# Side-chain swaps in a minibinder against ribosomal protein uL5

The target is uL5, a protein of the large ribosomal subunit, from the Patescibacteria group. Its site is a set of strands bearing many small side chains, bordered by lysine-rich loops.

Target sequence: MSTSTSITKQRQKTAYQALAETFGYTSTMQGPRIVKVIVSSGVGKKRDKKQLELIENRLAKITGQKPSARAAKTSIAAFKVREGDTVGLQVTMRGARAYDFVDKLIHIALPRTRDFRGLKAGAIDDMGNFTIGLKDHTIFPETSDEDLKDVFGFAVTIVTTAKSKAEAEAFLRHLGMPLIVEASKK

Starting minibinder, 90 residues long: MYLYYSNRKGGDGEVTMFQFVLKDKEKAEKLVKEVLEILKGKDFRLFAFEEPDGDYIINAYVYDVTEEVKEKIRELAKKYDLISFAEVEQ

The predicted pose of the binder on its target:
């Protein structure tokens, strides 16, 4: 983490001003905020403990150094089951870790995605949260030179304080999320 | 809370993740049971756990999911006061 200021955090600070006229905010506290970012992976089929440890390490690199490691410890504890054959992995990020991850997602990983043409606004749920599936973890530069057979997918969920799909869409566009405009959106 | 259920049938098809985030342990446990009823006989993995902040997260990974199952899960999600609900392909 090279700076004290995240692009996402800076854009979040101005979200009130950007959206107030459209959504009728009367207090700066009504401006939407990121609550947390959840990274989840089903880890695919037939992974042994060594491969799962490698995936854990890769998620830690992707989500940030120390902040992801502490959230990964929580996810690792949830990962340990008494009789499970195969487990999924999860990292939950808040605060600076979440902002840094969103910075990396928007400005580095998504532009590196093969044939990327933008994200559909349909990824936003009715509660104002955004979720996308990423099938190839190597779009993150920290892991970009890894063996293709070890490629895994994961989902990213951005939980926000937005109260509606329309508000969340406007907020995410304000943050720089590359959402395409769809005529069929309602 | 740490729950894990699996009924894998060895498929390599598309996997759909359904993720539920909520407060309240008892409601989370009830939701897990209802999701498992919908997924009975299907190719899936499910795990649920409590985060340090008190949120409960339920991830269900369903392989080769049908539209009928998707609709049942969506309707089930509406019955709960969820912080977040997601349906995505991995």
């Amino acid at each position: 983490m090279s700076t004290s200021t995240s692009i996402t955090k800076q854009r979040q600070k101005t979200a009130y001003q950007a959206l107030a006229e459209t959504f009728g905010y009367t207090s700066t506290m009504q401006g939407p905020r990121i609550v947390k970012v959840i990274v989840s992976s089903g880890v695919g089929k037939k992974r042994d403990k060594k491969q799962l440890e490698l995936i854990e390490n890769r998620l830690a690199k992707i989500t940030g150094q120390k902040p992801s490691a502490r959230a990964a410890k929580t996810s690792i504890a949830a990962f340990k089951v008494r009789e499970g054959d195969t487990v999924g992995l999860q990292v939950t990020m808040r605060g600076a870790r979440a902002y840094d991850f969103v910075d990396k997602l928007i400005h580095i990983a998504l532009p590196r995605t093969r044939d990327f043409r933008g994200l559909k606004a349909g990824a936003i749920d009715d509660m104002g949260n955004f979720t996308i599936g990423l099938k190839d973890h190597t779009i993150f530069p920290e892991t970009s030179d890894e063996d293709l057979k070890d490629v895994f997918g994961f989902a990213v969920t951005i939980v926000t304080t937005a109260k509606s799909k329309a508000e969340a869409e406007a907020f995410l566009r304000h943050l720089g999320m590359p959402l395409i405009v769809e005529a069929s959106k309602k | 809370m740490y729950l894990y259920y699996s009924n894998r049938k060895g498929g390599d098809g598309e996997v759909t993740m359904f993720q539920f985030v909520l407060k309240d342990k008892e409601k989370a446990e009830k939701l897990v049971k209802e999701v498992l009823e919908i997924l009975k006989g299907k190719d899936f993995r499910l795990f649920a756990f409590e985060e340090p902040d008190g949120d409960y997260i339920i991830n269900a990974y369903v392989y080769d999911v049908t539209e009928e199952v998707k609709e049942k899960i969506r309707e089930l999600a509406k019955k709960y006061d969820l912080i977040s609900f997601a349906e995505v392909e991995q």

All structures and binding effects here are computed predictions, and none has been measured.

## Trial 1: Q19V

The binder's Gln19, on strand 2, hydrogen-bonds to the target's Ser40 and Thr157. What happens with valine there?

The variant comes out far behind the starting design in the prediction and cannot be placed reliably. Valine's inability to form those bonds is the likely cause.

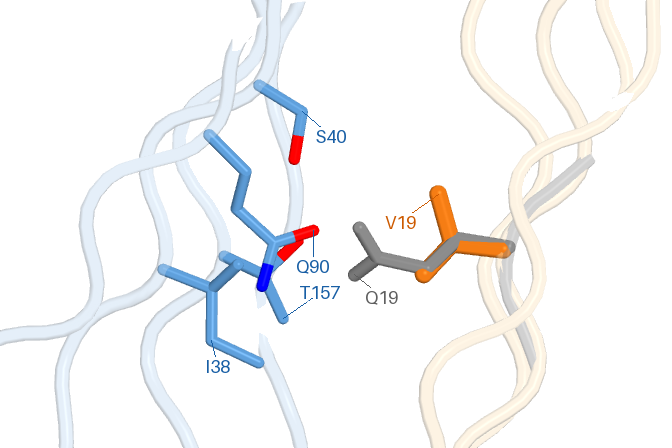
Q19V laid onto the earlier pose, with the old side chain gray, the new one orange, and target residues including Ser40 and Thr157 blue. Throughout, dashed lines are the polar contacts of just the one model drawn; the description keeps to bonds found in a majority of the models.

## Trial 2: D12S and M17R

The binder's loop residue Asp12 forms a salt bridge with target Lys45, while Met17 on strand 2 rests against target Ala155. How do serine and arginine compare?

Together they fall far behind, with no dependable pose. Either the lost charge pair or crowding by arginine could be responsible.

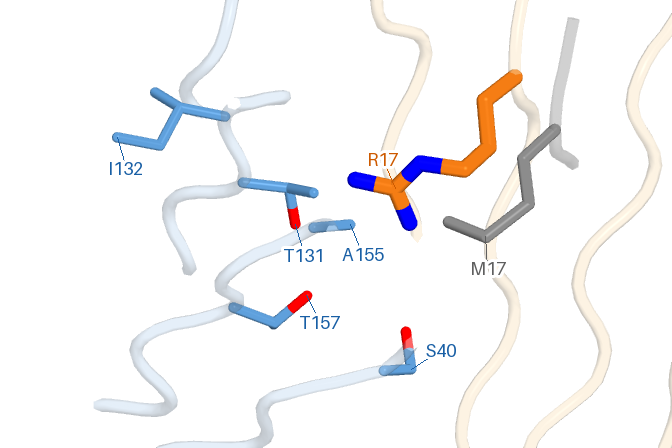
M17R near target Thr131, Ala155 and Thr157.

## Trial 3: Y4I

Tyr4, on binder strand 1, touches target Val81 and Thr86 and hydrogen-bonds to the latter's backbone. What does isoleucine do?

It comes out ahead in the prediction and is carried forward. Ile4 meets target Ala72, Val81 and Val87, and binder Arg45 also gains contact with Val87. This nonpolar patch probably suits a compact aliphatic side chain.

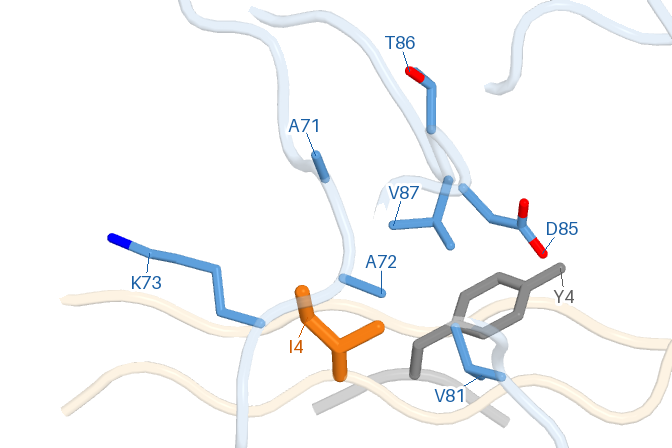
Y4I among target Ala72, Val81, Thr86 and Val87.

## Trial 4: E51Y

Glu51, on binder strand 3, forms salt bridges with target Lys36 and Arg94 and a hydrogen bond with Thr92. How does tyrosine fare?

The prediction puts it far behind the best design so far, without a trustworthy pose. A neutral ring presumably cannot replace the acid beside two positive charges.

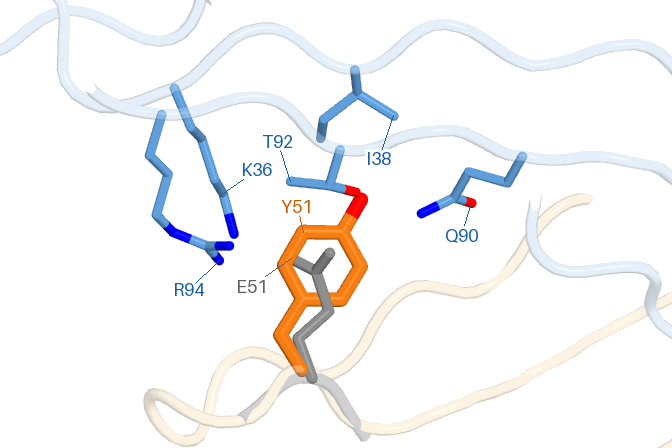
E51Y laid onto the earlier pose beside target Lys36, Thr92 and Arg94.

## Trial 5: Q19F

In the best design so far, binder Gln19 hydrogen-bonds to target Thr157. What if it becomes phenylalanine?

This swap lands far behind, and its placement is uncertain. Like valine, phenylalanine offers the target's hydroxyl groups no partner, which may explain both results.

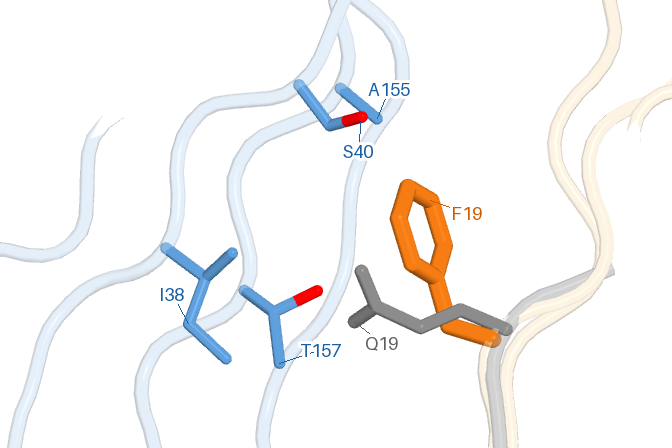
Q19F near target Ile38, Ser40 and Thr157.

## Trial 6: D53Q and E89W

The binder's loop residue Asp53 pairs with target Lys36 and Arg94, and its strand 5 residue Glu89 with target Lys135. What follows from glutamine and tryptophan?

The design comes out far behind, with no convincing bound arrangement. Removing two acids likely costs charge attraction, though neither swap is tested alone.

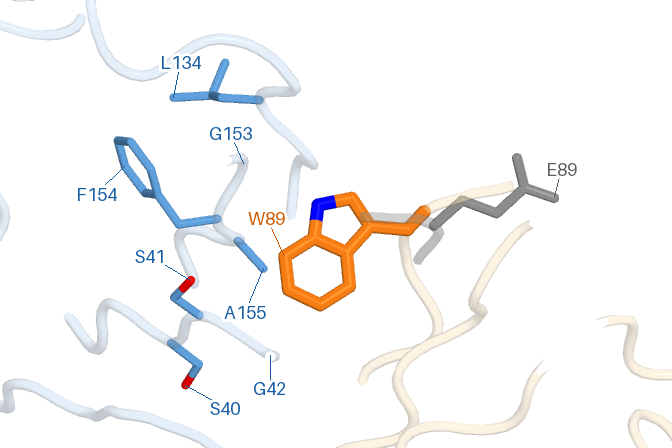
E89W near target Leu134, Gly153 and Phe154.

## Trial 7: E51D

Binder Glu51 reaches target Lys36, Thr92 and Arg94. How does aspartate, with the same charge and one carbon fewer, compare?

It comes out behind in the prediction, though by less than tyrosine. Its pose is unresolved, but the result suggests that reach matters alongside charge.

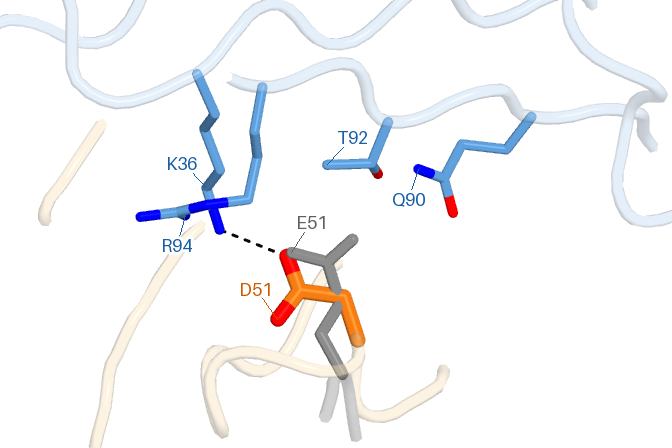
E51D beside target Lys36, Thr92 and Arg94.

## Trial 8: E51W

What if tryptophan takes binder Glu51's place against target Lys36, Thr92 and Arg94?

The variant ends far behind and has no reliable placement. All three replacements point to a preference for an acid of glutamate's length.

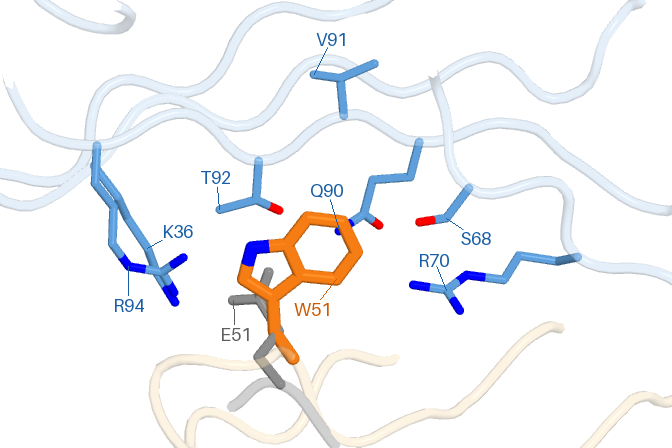
E51W laid onto the earlier pose near target Lys36, Arg70 and Arg94.

## Trial 9: A86G

Ala86, on binder strand 5, sits against target Thr131. What does glycine change?

The two designs come out about level, so alanine stays. Gly86 only grazes Thr131, while binder Ile57 gains contact with target Ile38. The methyl group seems to contribute little, or its loss is offset.

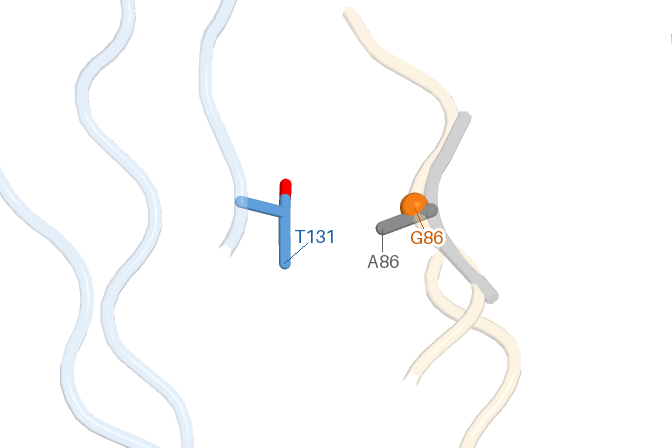
A86G opposite target Thr131.

## Trial 10: R8S and A86N

The binder's loop residue Arg8 brushes target Gly44, and its Ala86 touches target Thr131. How do serine and asparagine fare?

They put the design far behind in the prediction, leaving its pose in doubt. Asparagine may crowd Thr131, but its effect cannot be separated from the loss of arginine.

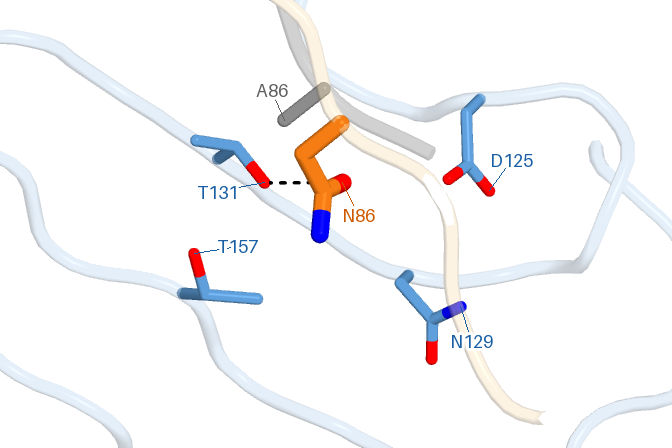
A86N near target Asp125, Asn129 and Thr131.

## Trial 11: Y63Q

Tyr63, on binder strand 4, hydrogen-bonds to the backbone of target Gly44. What is the effect of glutamine?

The variant comes out ahead and becomes the best design so far. Gln63 hardly reaches Gly44, while binder Phe44 now meets target Phe79. That aromatic contact may help, but the local contacts do not explain the gain.

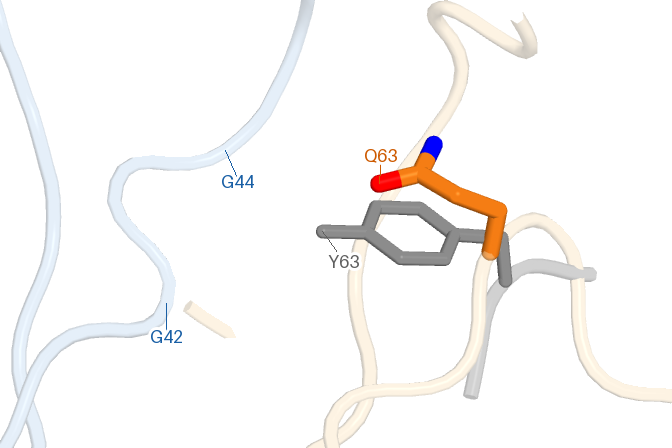
Y63Q beside target Gly42 and Gly44.

## Trial 12: R45D

Arg45, on binder strand 3, hydrogen-bonds to the backbone of target Gly42 and leans on Val87. What does reversing its charge do?

Aspartate comes out ahead in the prediction and is kept. It still touches Val87, although the contact between binder Phe44 and target Phe79 disappears. An acid may suit the lysine-rich surroundings, but no new salt bridge confirms this.

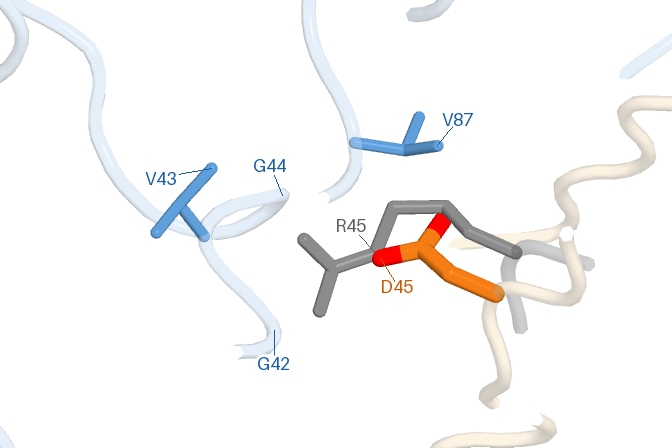
R45D near target Gly42, Gly44 and Val87.

## Trial 13: Q63Y

Binder Gln63 now makes only glancing contact with target Lys45. What happens if tyrosine returns?

The prediction is about even, and glutamine stays. Tyr63 lies against Lys45 without evident benefit. Glutamine's earlier advantage may have depended on binder Arg45, since replaced.

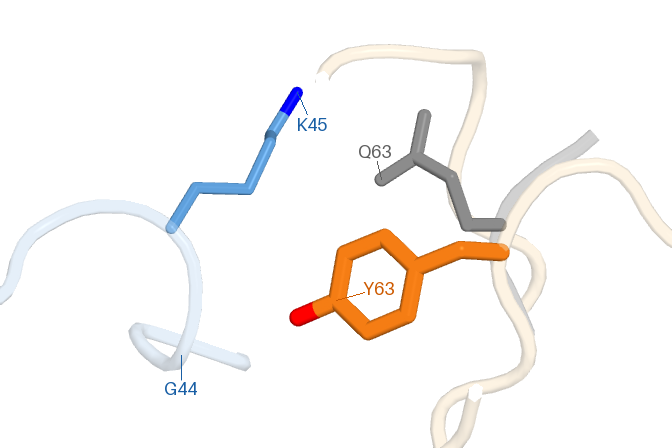
Q63Y beside target Gly44 and Lys45.

## Trial 14: S84R

Ser84, on binder strand 5, hydrogen-bonds to target Asp125 and touches Asn129. How does arginine compare?

It comes out far behind, with no credible pose. Although arginine could in principle pair with Asp125, it is probably too long where the binder's backbone runs so close to the target.

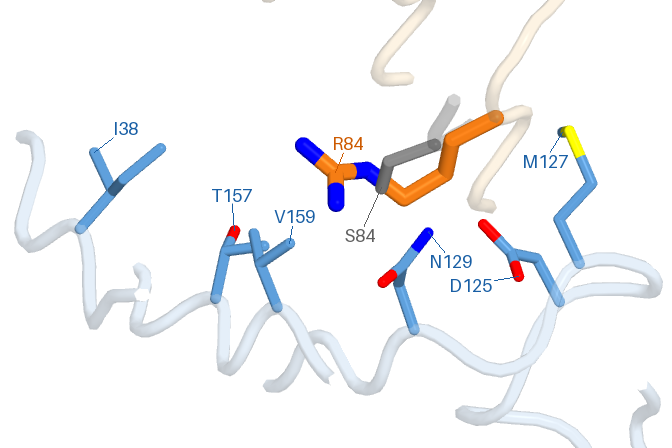
S84R near target Asp125, Met127 and Asn129.

## Trial 15: I4V and F47V

Binder Ile4 now touches target Arg70, Ala71 and Val87, while Phe47 on binder strand 3 touches target Arg70, Val87 and Gly88. What does valine at both positions do?

The pair comes out ahead in the prediction, and both swaps are kept. Val4 contacts target Ala72 and Val87, Val47 contacts Arg70, and binder Phe44 regains target Phe79. Smaller side chains may let the surfaces settle together, though neither swap can be credited alone.

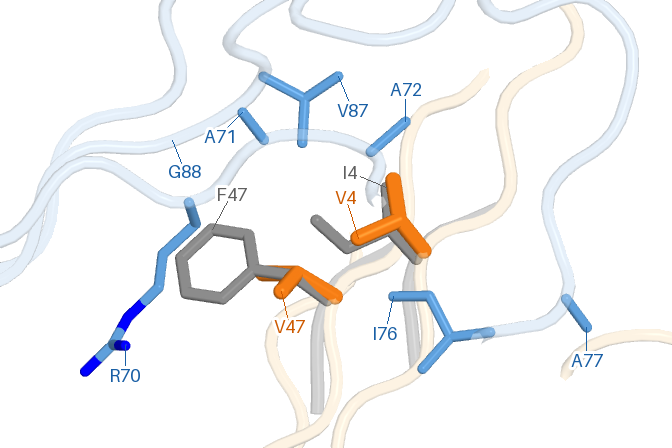
I4V and F47V among target Arg70, Ala72 and Val87.

## Trial 16: Q19Y

Binder Gln19 hydrogen-bonds to target Ser40 and Thr157. How does tyrosine, with its own hydroxyl, fare?

It falls far behind, so glutamine remains. Tyr19 presses against Thr157 but makes neither bond. Binder Glu51 gains bonds to target Arg70 and Gln90 but loses its packing against Thr92. Binder Asp53 no longer rests on target Arg94, and binder Asn59 loses its bond to target Gln90. The ring's bulk appears to disturb the wider interface.

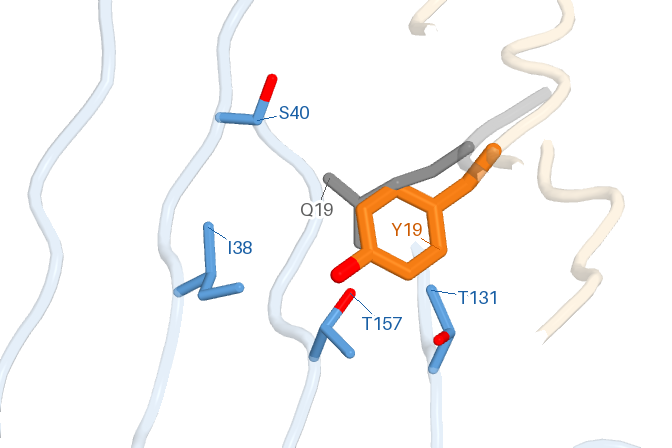
Q19Y near target Ile38, Ser40 and Thr157.

## The final design

The best design overall comes from trial 15. It differs from the start by Y4V, R45D, F47V and Y63Q, and comes out far ahead of it in the prediction, with a confidently modelled interface.

Final sequence: MYLVYSNRKGGDGEVTMFQFVLKDKEKAEKLVKEVLEILKGKDFDLVAFEEPDGDYIINAYVQDVTEEVKEKIRELAKKYDLISFAEVEQ

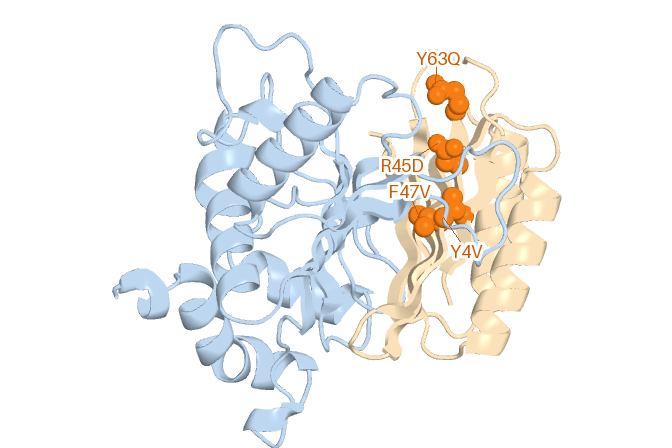
The final complex, with the target pale blue, the binder pale orange and the side chains that differ from the start as orange spheres.

## What this target wants from a binder

The predictions favor closely fitted polar side chains facing the target's strands. Binder position 19 needs glutamine for target Ser40 and Thr157, and position 51 needs glutamate beside target Thr92. The binder's acids Asp53, Asp55 and Glu14 complement the target's Lys36, Arg94 and Lys135.

Along binder strand 5, small residues are favored: serine at 84 for target Asp125, and alanine or glycine at 86 opposite Thr131. Around target Arg70, Ala72 and Val87, the preferred combination is valine at binder positions 4 and 47 with aspartate at 45. With that aspartate present, position 63 accepts glutamine or tyrosine.

The predictions argue against nonpolar or aromatic residues at binder position 19, a shorter acid or a ring at 51, and arginine at 84. Removing other acids that pair with the target also looks risky, although that evidence comes only from double swaps.